The binder in this study covers the exposed side of a β-sheet, and an adjoining loop, on a peroxiredoxin of the SACOL1771 subfamily from Bhargavaea beijingensis. The surface is a small hydrophobic patch bordered by polar and charged side chains. The binder is a nanobody, numbered sequentially along its chain rather than by an antibody scheme. Every structure and outcome here is computed, and none rests on a binding measurement.

Target sequence: MAMGKKEIKIVWTGGVAGSGKLEGEYLKTELAIPRSYKGSGEGSEPMELLVSAAATCYIATLTSILENRKLPVEDVTMDSEIEASKEGMKITHVPQIALSADATEEQRQAAEKAMELADKACTVGNLLEKAGAEIDIRGLVLNR

Starting nanobody: EVQLVESGGGLVQAGGSLRLSCVASGIKERLIPMAWYRQPPGNERDWVATIGLITTLYADSVKGRFTVSRDNAKNTLYLQMNSLEPEDTATYYCWDYDRKIWGQGTLVTVSS

A model of the two together, with the target as the first chain:
């Protein structure tokens, strides 16, 4: 996590079936209680926000490592999911790192390693693992 | 033993369509991430498409004509190929990035 203070404001209207508006400096979204908890289900909720925080930390960390290693990255895209079950919480990240067509095998291997290093260096992911969550990285590297 | 088996290849007229399948046997886990590659006669294997959880990516040469998809219940990866051209003639392979295994390939021949 970056050092410093971050603040958000939430205004909630209408009880369990109602809705909230979350506002930070850059993050703005509608909130709702899920239908499984007798809410409207028409807004974001803690699991979606949690995986968003984890994914943001991971992709920012990965991007920094790729840049510091001066790899010929053309694009990074990523899907993430969070699942809660009787066995606990599991987050899966699937980054797809596209290198330039002329990237070397050494550069491909460095990009592969960067995904592992980002997992180890991601402070939000590490905090969640300390709390018992599982973080699974299933990424890929391709040449365009 | 874990195996990827492609099928659905064959001879098709230019402008036609085919759907390829890649069935994973010996695997009970999700097929994430996966890719299709192709090897034109006398050439190296070229990347065609990838699929993660949601996001699919395509080589420029097939974008808009090919669609990759996955059915997790059947442990099957698909490649829908439309508006086929003679240049699409190749042996098509699926690739499992996590397990680092190739399928055996299925031949697609597009006649003019």
């Amino acid at each position: 996590m970056a050092m410093g203070k971050k603040e958000i404001k939430i205004v909630w209207t209408g009880g369990v079936a109602g809705s909230g508006k979350l506002e930070g400096e850059y993050l703005k979204t509608e909130l709702a209680i899920p239908r499984s908890y007798k809410g409207s289900g028409e807004g974001s909720e803690p699991m979606e926000l949690l995986v968003s925080a984890a994914a943001t930390c991971y992709i920012a960390t990965l991007t920094s490592i790729l840049e510091n290693r001066k790899l010929p990255v053309e694009d990074v895209t990523m899907d993430s999911e969070i699942e809660a079950s009787k066995e606990g919480m599991k987050i899966t990240h699937v980054p797809q790192i596209a290198l330039s067509a002329d990237a070397t095998e050494e550069q491909r291997q460095a990009a592969e390693k960067a995904m592992e290093l980002a997992d180890k260096a991601c402070t939000v992911g590490n905090l969640l693992e300390k709390a018992g969550a599982e973080i699974d990285i299933r990424g890929l590297v391709l040449n365009r | 033993e874990v195996q990827l088996v492609e099928s659905g290849g064959g001879l098709v007229q230019a402008g036609g369509s085919l759907r390829l399948s890649c069935v994973a046997s010996g695997i009970k886990e999700r097929l994430i991430p996966m890719a299709w590659y192709r090897q034109p006669p006398g050439n190296e294997r070229d990347w065609v498409a990838t699929i993660g959880l949601i996001t699919t990516l395509y080589a420029d040469s097939v974008k808009g004509r090919f669609t990759v998809s996955r059915d997790n219940a059947k442990n099957t990866l698909y490649l829908q190929m439309n508006s086929l051209e003679p240049e699409d003639t190749a042996t098509y392979y699926c690739w499992d990035y996590d397990r680092k295994i190739w399928g055996q390939g299925t031949l697609v021949t597009v006649s003019s």

In the starting model, the binder's CDR1 loop rests on target Val94 and Leu140, CDR2 hydrogen-bonds to target Asp79 and Gln96, and CDR3 reaches target Arg138. All mutations are in the binder. Each variant is made from and compared with the reference, the best design so far, which is initially the starting nanobody.

## Variant 1: positions 30 and 51

Mutating arginine 30 to serine and isoleucine 51 to arginine gives a much poorer predicted binder, with no reliable pose. Serine cannot replace the salt bridge from Arg30, in CDR1, to target Glu81. Ile51, in CDR2, only grazes target Gln96, so a charge there may instead disturb the binder's own packing.

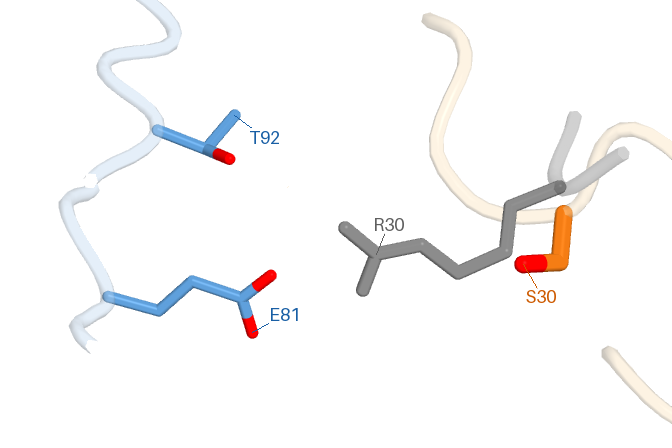
Arginine 30 to serine, overlaid on the reference pose near target Glu81 and Thr92, with the old side chain gray, the new one orange and target residues blue. The close-ups each come from a single predicted structure, whose polar contacts are dashed; only those that persist from model to model count as bonds in the text.

## Variant 2: positions 29 and 32

With glutamate 29 to aspartate and isoleucine 32 to valine, predicted affinity decreases sharply and the pose becomes uncertain. In the reference, Ile32 lies against target Val94, while Glu29 just brushes target Arg138. Both mutations shorten a CDR1 side chain, and lost reach at either could be responsible.

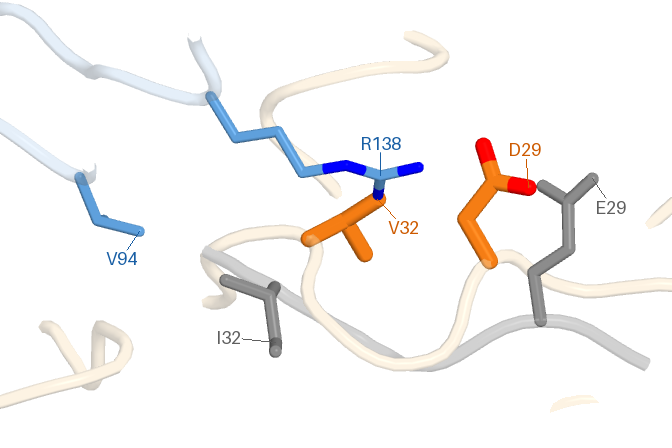
Isoleucine 32 to valine and glutamate 29 to aspartate, overlaid on the reference pose beside target Val94 and Arg138.

## Variant 3: positions 53 and 57

Leucine 53 to valine with leucine 57 to glutamate is strongly disfavored by the calculation, which finds no dependable pose. Leu53, in CDR2, spreads across target Asp79, Ser80, Glu81 and Val94, and its backbone hydrogen-bonds to Asp79. Valine probably covers less of this area, while glutamate puts a charge where Leu57 meets target Gln96.

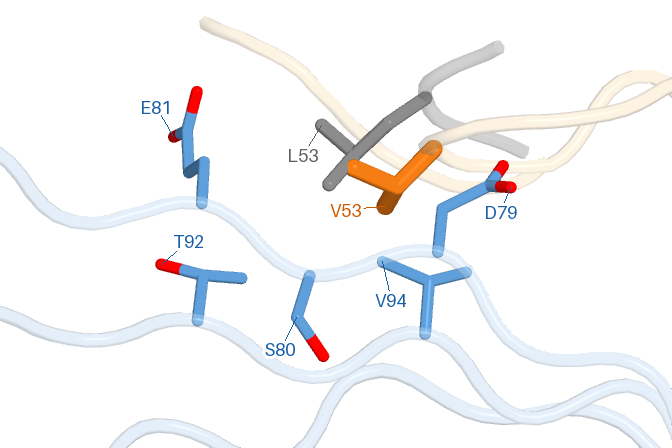
Leucine 53 to valine, overlaid on the reference pose with target Asp79, Ser80, Glu81 and Val94.

## Variant 4: positions 32 and 51

Computed binding goes far down with isoleucine 32 to leucine and isoleucine 51 to valine, and no convincing complex forms. The original light contacts, with target Val94 and Gln96 respectively, do not explain so large a loss from such conservative changes.

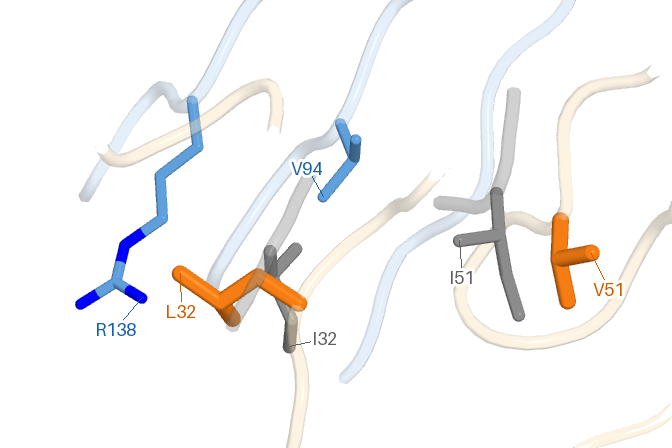
Isoleucine 32 to leucine and isoleucine 51 to valine, with target Val94 and Arg138.

## Variant 5: positions 55 and 98

Threonine 55 to arginine with aspartate 98 to tyrosine leaves predicted affinity about the same, and the reference stands. Arg55 gains a salt bridge to target Asp79 and touches target Thr77, but lacks the threonine's backbone hydrogen bond to target Gln96. Tyr98, in CDR3, leans on target Arg138 where aspartate formed a salt bridge. Binder residues 32, 50 and 53 also lose contacts, so gains and losses appear to cancel.

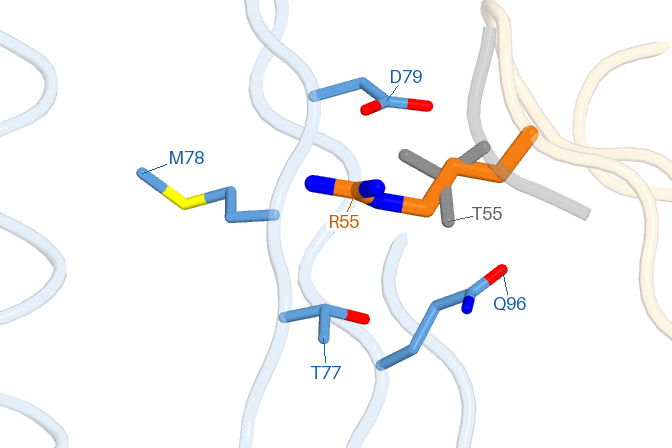
Threonine 55 to arginine, with target Thr77, Asp79 and Gln96.

## Variant 6: positions 30 and 58

The modelled interaction gets much weaker with arginine 30 to glycine and tyrosine 58 to valine, leaving no trustworthy pose. The salt bridge to target Glu81 is again removed, and glycine may loosen CDR1. Tyr58 hardly contacts target Arg144, though it could support the binder's fold.

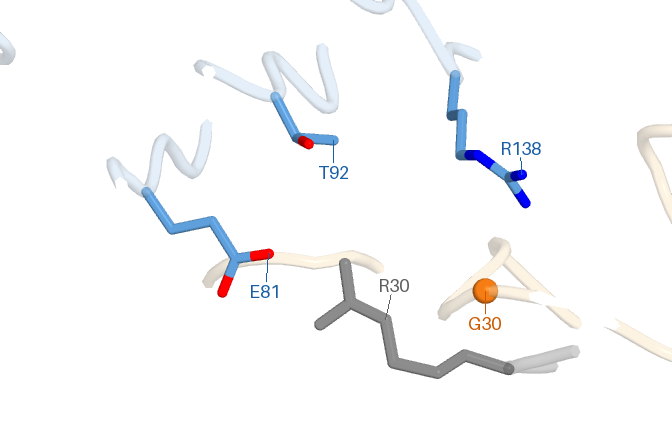
Arginine 30 to glycine, overlaid on the reference pose near target Glu81, Thr92 and Arg138.

## Variant 7: positions 33 and 53

Proline 33 to serine with leucine 53 to histidine makes a far poorer predicted binder that cannot be placed with confidence. Pro33, in CDR1, nestles among target Val94, Arg138 and Leu140, and Leu53 also covers Val94. Two polar replacements plausibly suit this hydrophobic center badly.

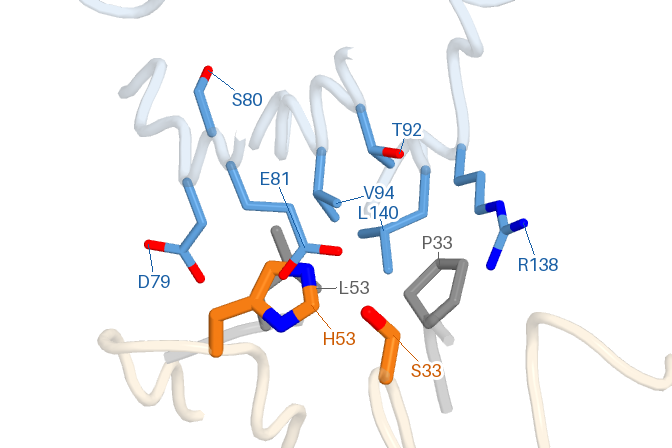
Leucine 53 to histidine and proline 33 to serine, with target Asp79, Glu81, Val94, Arg138 and Leu140.

## Variant 8: positions 30 and 52

Predicted affinity decreases with arginine 30 to glutamate and glycine 52 to valine, and the pose is unresolved. The charge reversal would set an acid opposite target Glu81. Gly52, in CDR2, makes only glancing contact with target Asp79, Val94 and Gln96, and valine's effect there cannot be separated from the reversal.

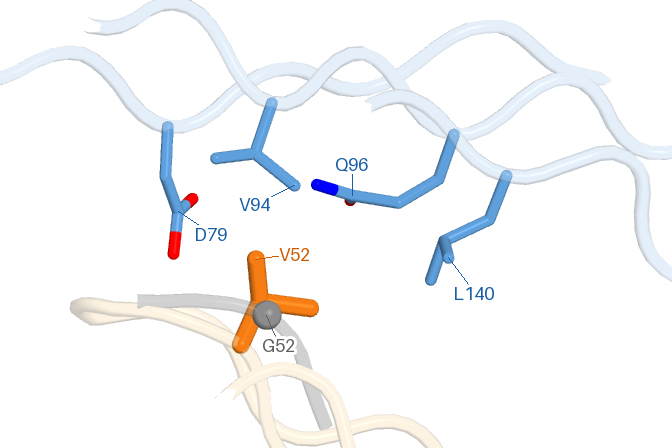
Glycine 52 to valine, with target Asp79, Val94, Gln96 and Leu140.

## Variant 9: positions 52 and 57

With glycine 52 to leucine and leucine 57 to valine, the modelled interaction gets much stronger, and this variant becomes the reference. Leu52 packs against target Thr77, Asp79, Val94 and Gln96, apparently filling space that glycine left empty. Val57 keeps the contact with Gln96. Binder Thr55 loses its backbone bond to Gln96 and Ile54 its packing on Asp79, but binder Lys63 no longer crowds the like-charged target Arg144. The new packing is the likeliest cause, although neither mutation is tested alone.

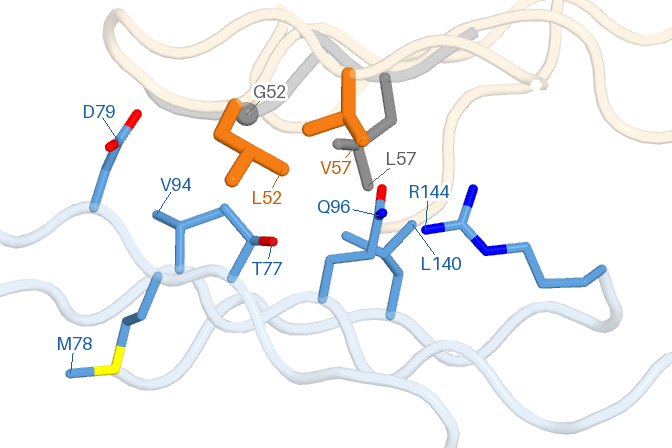
Glycine 52 to leucine and leucine 57 to valine, with target Thr77, Asp79, Val94 and Gln96.

## Variant 10: positions 52 and 54

Computed binding is essentially unchanged by leucine 52 to methionine and isoleucine 54 to arginine, so neither is carried forward. Flexible Met52 retains the contacts with target Thr77, Asp79 and Val94, though not Gln96. Position 54 still bonds to Asp79 through its backbone, which needs no particular side chain. Target Arg138 gains both a salt bridge to binder Glu29 and a like-charged neighbor in binder Arg99.

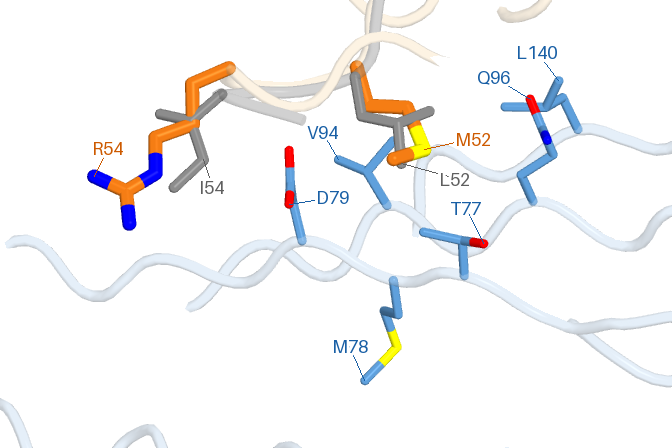
Leucine 52 to methionine and isoleucine 54 to arginine, with target Thr77, Asp79, Val94 and Gln96.

## Variant 11: positions 52 and 54

Leucine 52 to isoleucine with isoleucine 54 to arginine is heavily disfavored by the calculation, and no stable pose emerges. This differs from variant 10 only at position 52, which implicates the isoleucine. Branching next to the backbone probably fits poorly in the space by target Asp79 and Val94 that leucine and methionine occupy.

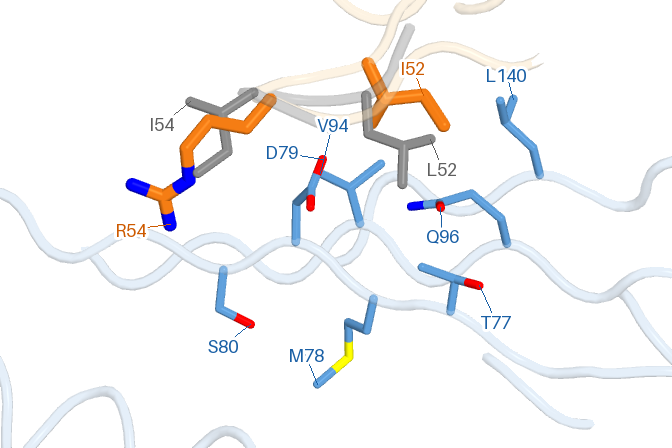
Leucine 52 to isoleucine and isoleucine 54 to arginine, with target Thr77, Asp79, Val94 and Gln96.

## Variant 12: positions 29 and 97

Glutamate 29 to aspartate with tyrosine 97 to phenylalanine yields a better predicted binder and the new reference. Asp29 forms a salt bridge with target Arg138, where glutamate had no steady contact. Phe97, in CDR3, rests on target Leu140 as tyrosine did. Arg138 also gains a salt bridge from binder Asp98 and a backbone hydrogen bond from Ile32, which may outweigh the approach of positive Arg30. In hindsight, Val32 looks the likelier liability in variant 2, though the background differs.

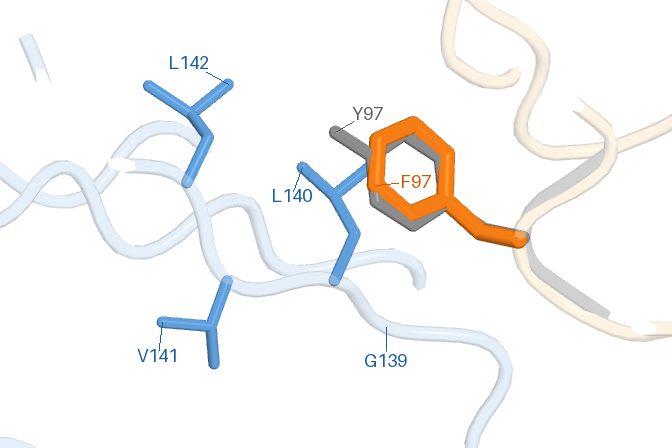
Tyrosine 97 to phenylalanine, with target Gly139, Leu140, Val141 and Leu142.

## Variant 13: positions 52 and 54

Predicted affinity decreases steeply with leucine 52 to isoleucine and isoleucine 54 to methionine, and the model finds no firm placement. Ile52 now accompanies a large loss with two different partners, reinforcing the inference that its shape cannot reproduce leucine's packing around target Asp79 and Val94.

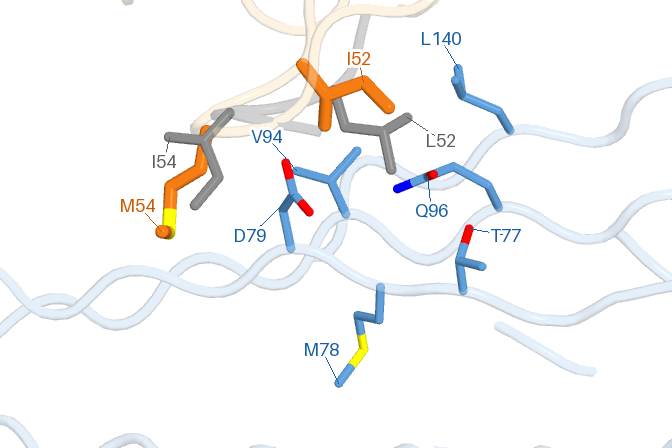
Leucine 52 to isoleucine and isoleucine 54 to methionine, with target Thr77, Asp79, Val94 and Gln96.

## Variant 14: positions 54 and 97

Computed binding goes up with isoleucine 54 to arginine and phenylalanine 97 to histidine, and both enter the reference. His97 keeps a flat ring on target Leu140, adds contact with target Val141 and hydrogen-bonds to Glu112 in a target helix. Arg54 simply preserves the backbone bond to target Asp79, so histidine seems the likelier contributor. Elsewhere, binder Val57 reaches target Thr77, and the charge conflict between binder Arg30 and target Arg138 disappears.

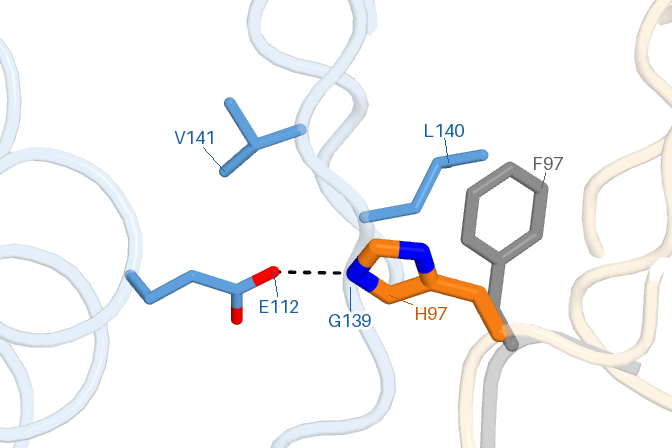
Phenylalanine 97 to histidine, with target Glu112, Leu140 and Val141.

## Variant 15: positions 33 and 53

The calculation strongly disfavors proline 33 to phenylalanine with leucine 53 to lysine, returning no credible pose. Phenylalanine may be too bulky for proline's niche among target Val94, Arg138 and Leu140. Lysine might seem suited to target Asp79 and Glu81, but it sacrifices leucine's branched hydrophobic surface beside Val94.

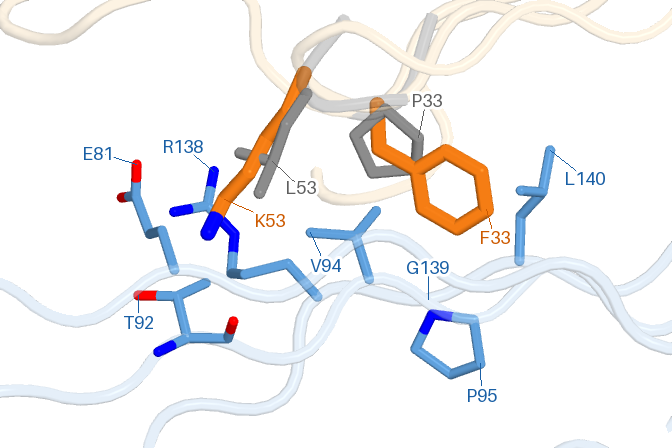
Leucine 53 to lysine and proline 33 to phenylalanine, overlaid on the reference pose with target Glu81, Val94, Arg138 and Leu140.

## Variant 16: positions 55 and 97

With threonine 55 to tyrosine and histidine 97 to leucine, the modelled interaction gets far weaker. Tyr55 keeps only the backbone bond to target Asp79, losing threonine's side-chain bond. Leu97 still touches target Leu140 but gives up Glu112 and Val141. Binder Arg30, Ile32 and Val57 lose contacts too. Both mutations remove a hydrogen bond to a target acid, so they may share the cost.

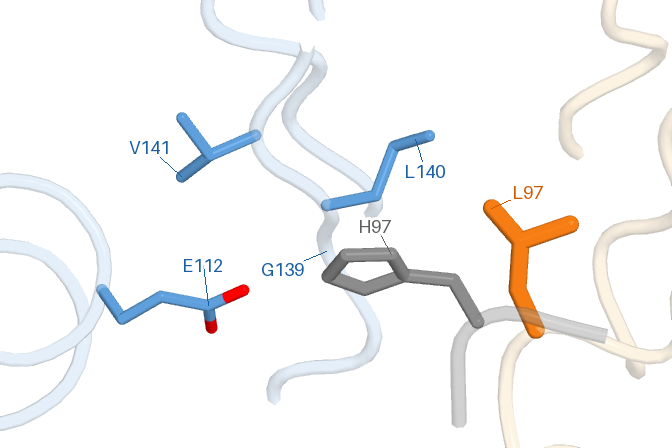
Histidine 97 to leucine, with target Glu112, Leu140 and Val141.

## Variant 17: positions 33 and 54

Proline 33 to valine with arginine 54 to serine sends computed binding far down. Of proline's three target partners, Val33 retains only Leu140, while Ser54 keeps the backbone bond to target Asp79. Binder His97 gains a bond to the backbone of target Gly139, but Asp29, Arg30 and Ile32 all lose polar links to target Arg138. This suggests that proline's rigid ring holds CDR1 in position.

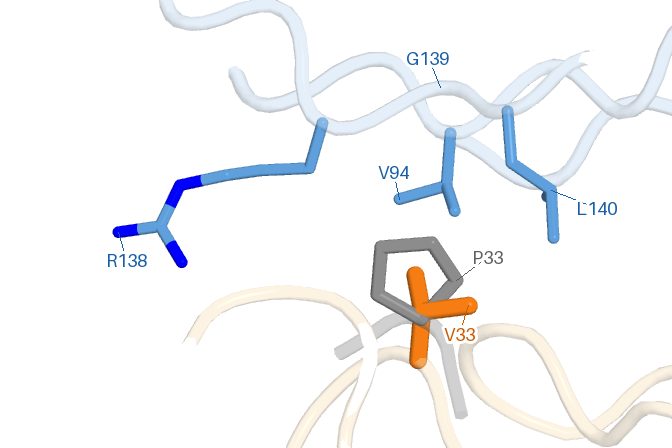
Proline 33 to valine, with target Val94, Arg138 and Leu140.

## Variant 18: positions 33 and 50

A much poorer predicted binder results from proline 33 to methionine and threonine 50 to tyrosine. Met33 touches target Arg138 and Leu140 but misses Val94. Tyr50, in CDR2, packs on target Leu140 and Leu142 but loses threonine's hydrogen bond to Gln96. Binder Trp47 gains a bond to the backbone of target Asn143, while binder Lys63 nears the like-charged target Arg144. The same three CDR1 links to Arg138 vanish, again pointing to the proline.

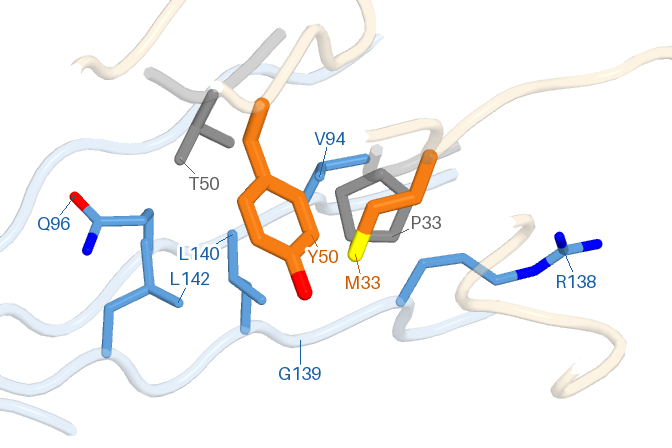
Proline 33 to methionine and threonine 50 to tyrosine, with target Val94, Gln96, Arg138, Leu140 and Leu142.

## What the predictions favor on this surface

The best design overall is variant 14, which carries Asp29, Leu52, Arg54, Val57 and His97. It is a far better predicted binder than the starting nanobody, and its interface is modelled with confidence.

Final nanobody: EVQLVESGGGLVQAGGSLRLSCVASGIKDRLIPMAWYRQPPGNERDWVATILLRTTVYADSVKGRFTVSRDNAKNTLYLQMNSLEPEDTATYYCWDHDRKIWGQGTLVTVSS

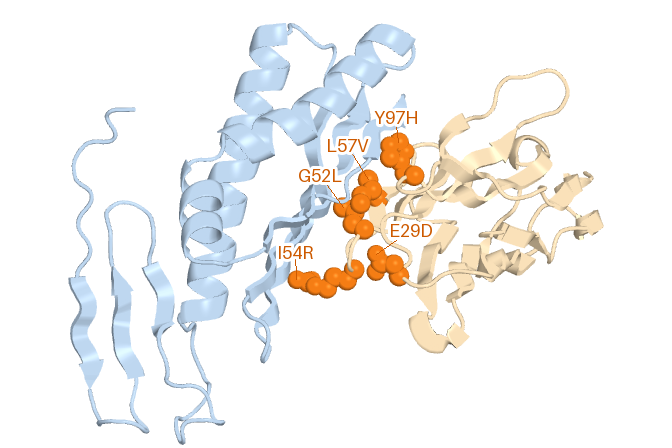
The whole final complex, with the target pale blue, the binder pale orange and the side chains that differ from the start as orange spheres.

At the center, the predictions favor close hydrophobic cover of target Val94 and Leu140 by binder Pro33, Leu52 and Leu53. Position 52 takes leucine, with methionine a comparable alternative, while Ile32 and framework Trp47 extend the packing to target Arg138 and Leu142 respectively.

Around the rim, they favor matched polar partners. Binder Asp29 and Asp98 pair with target Arg138, and binder Arg30 with target Glu81. The small hydroxyl side chains of binder Thr50 and Thr55 bond to target Gln96 and Asp79, and the backbone of residues 53 to 55 also grips Asp79, leaving some side-chain freedom at 54. Position 97 suits a ring that can both cover target Leu140 and hydrogen-bond to target Glu112, which also forms a salt bridge with binder Lys100.

The changes to avoid are β-branching at position 52, most clearly isoleucine, and the loss of hydrogen bonds at 50, 55 and 97. Every variant that replaces Arg30, Ile32, Pro33, Ile51 or Leu53 is also a poorer predicted binder, although paired mutations leave the share of each uncertain.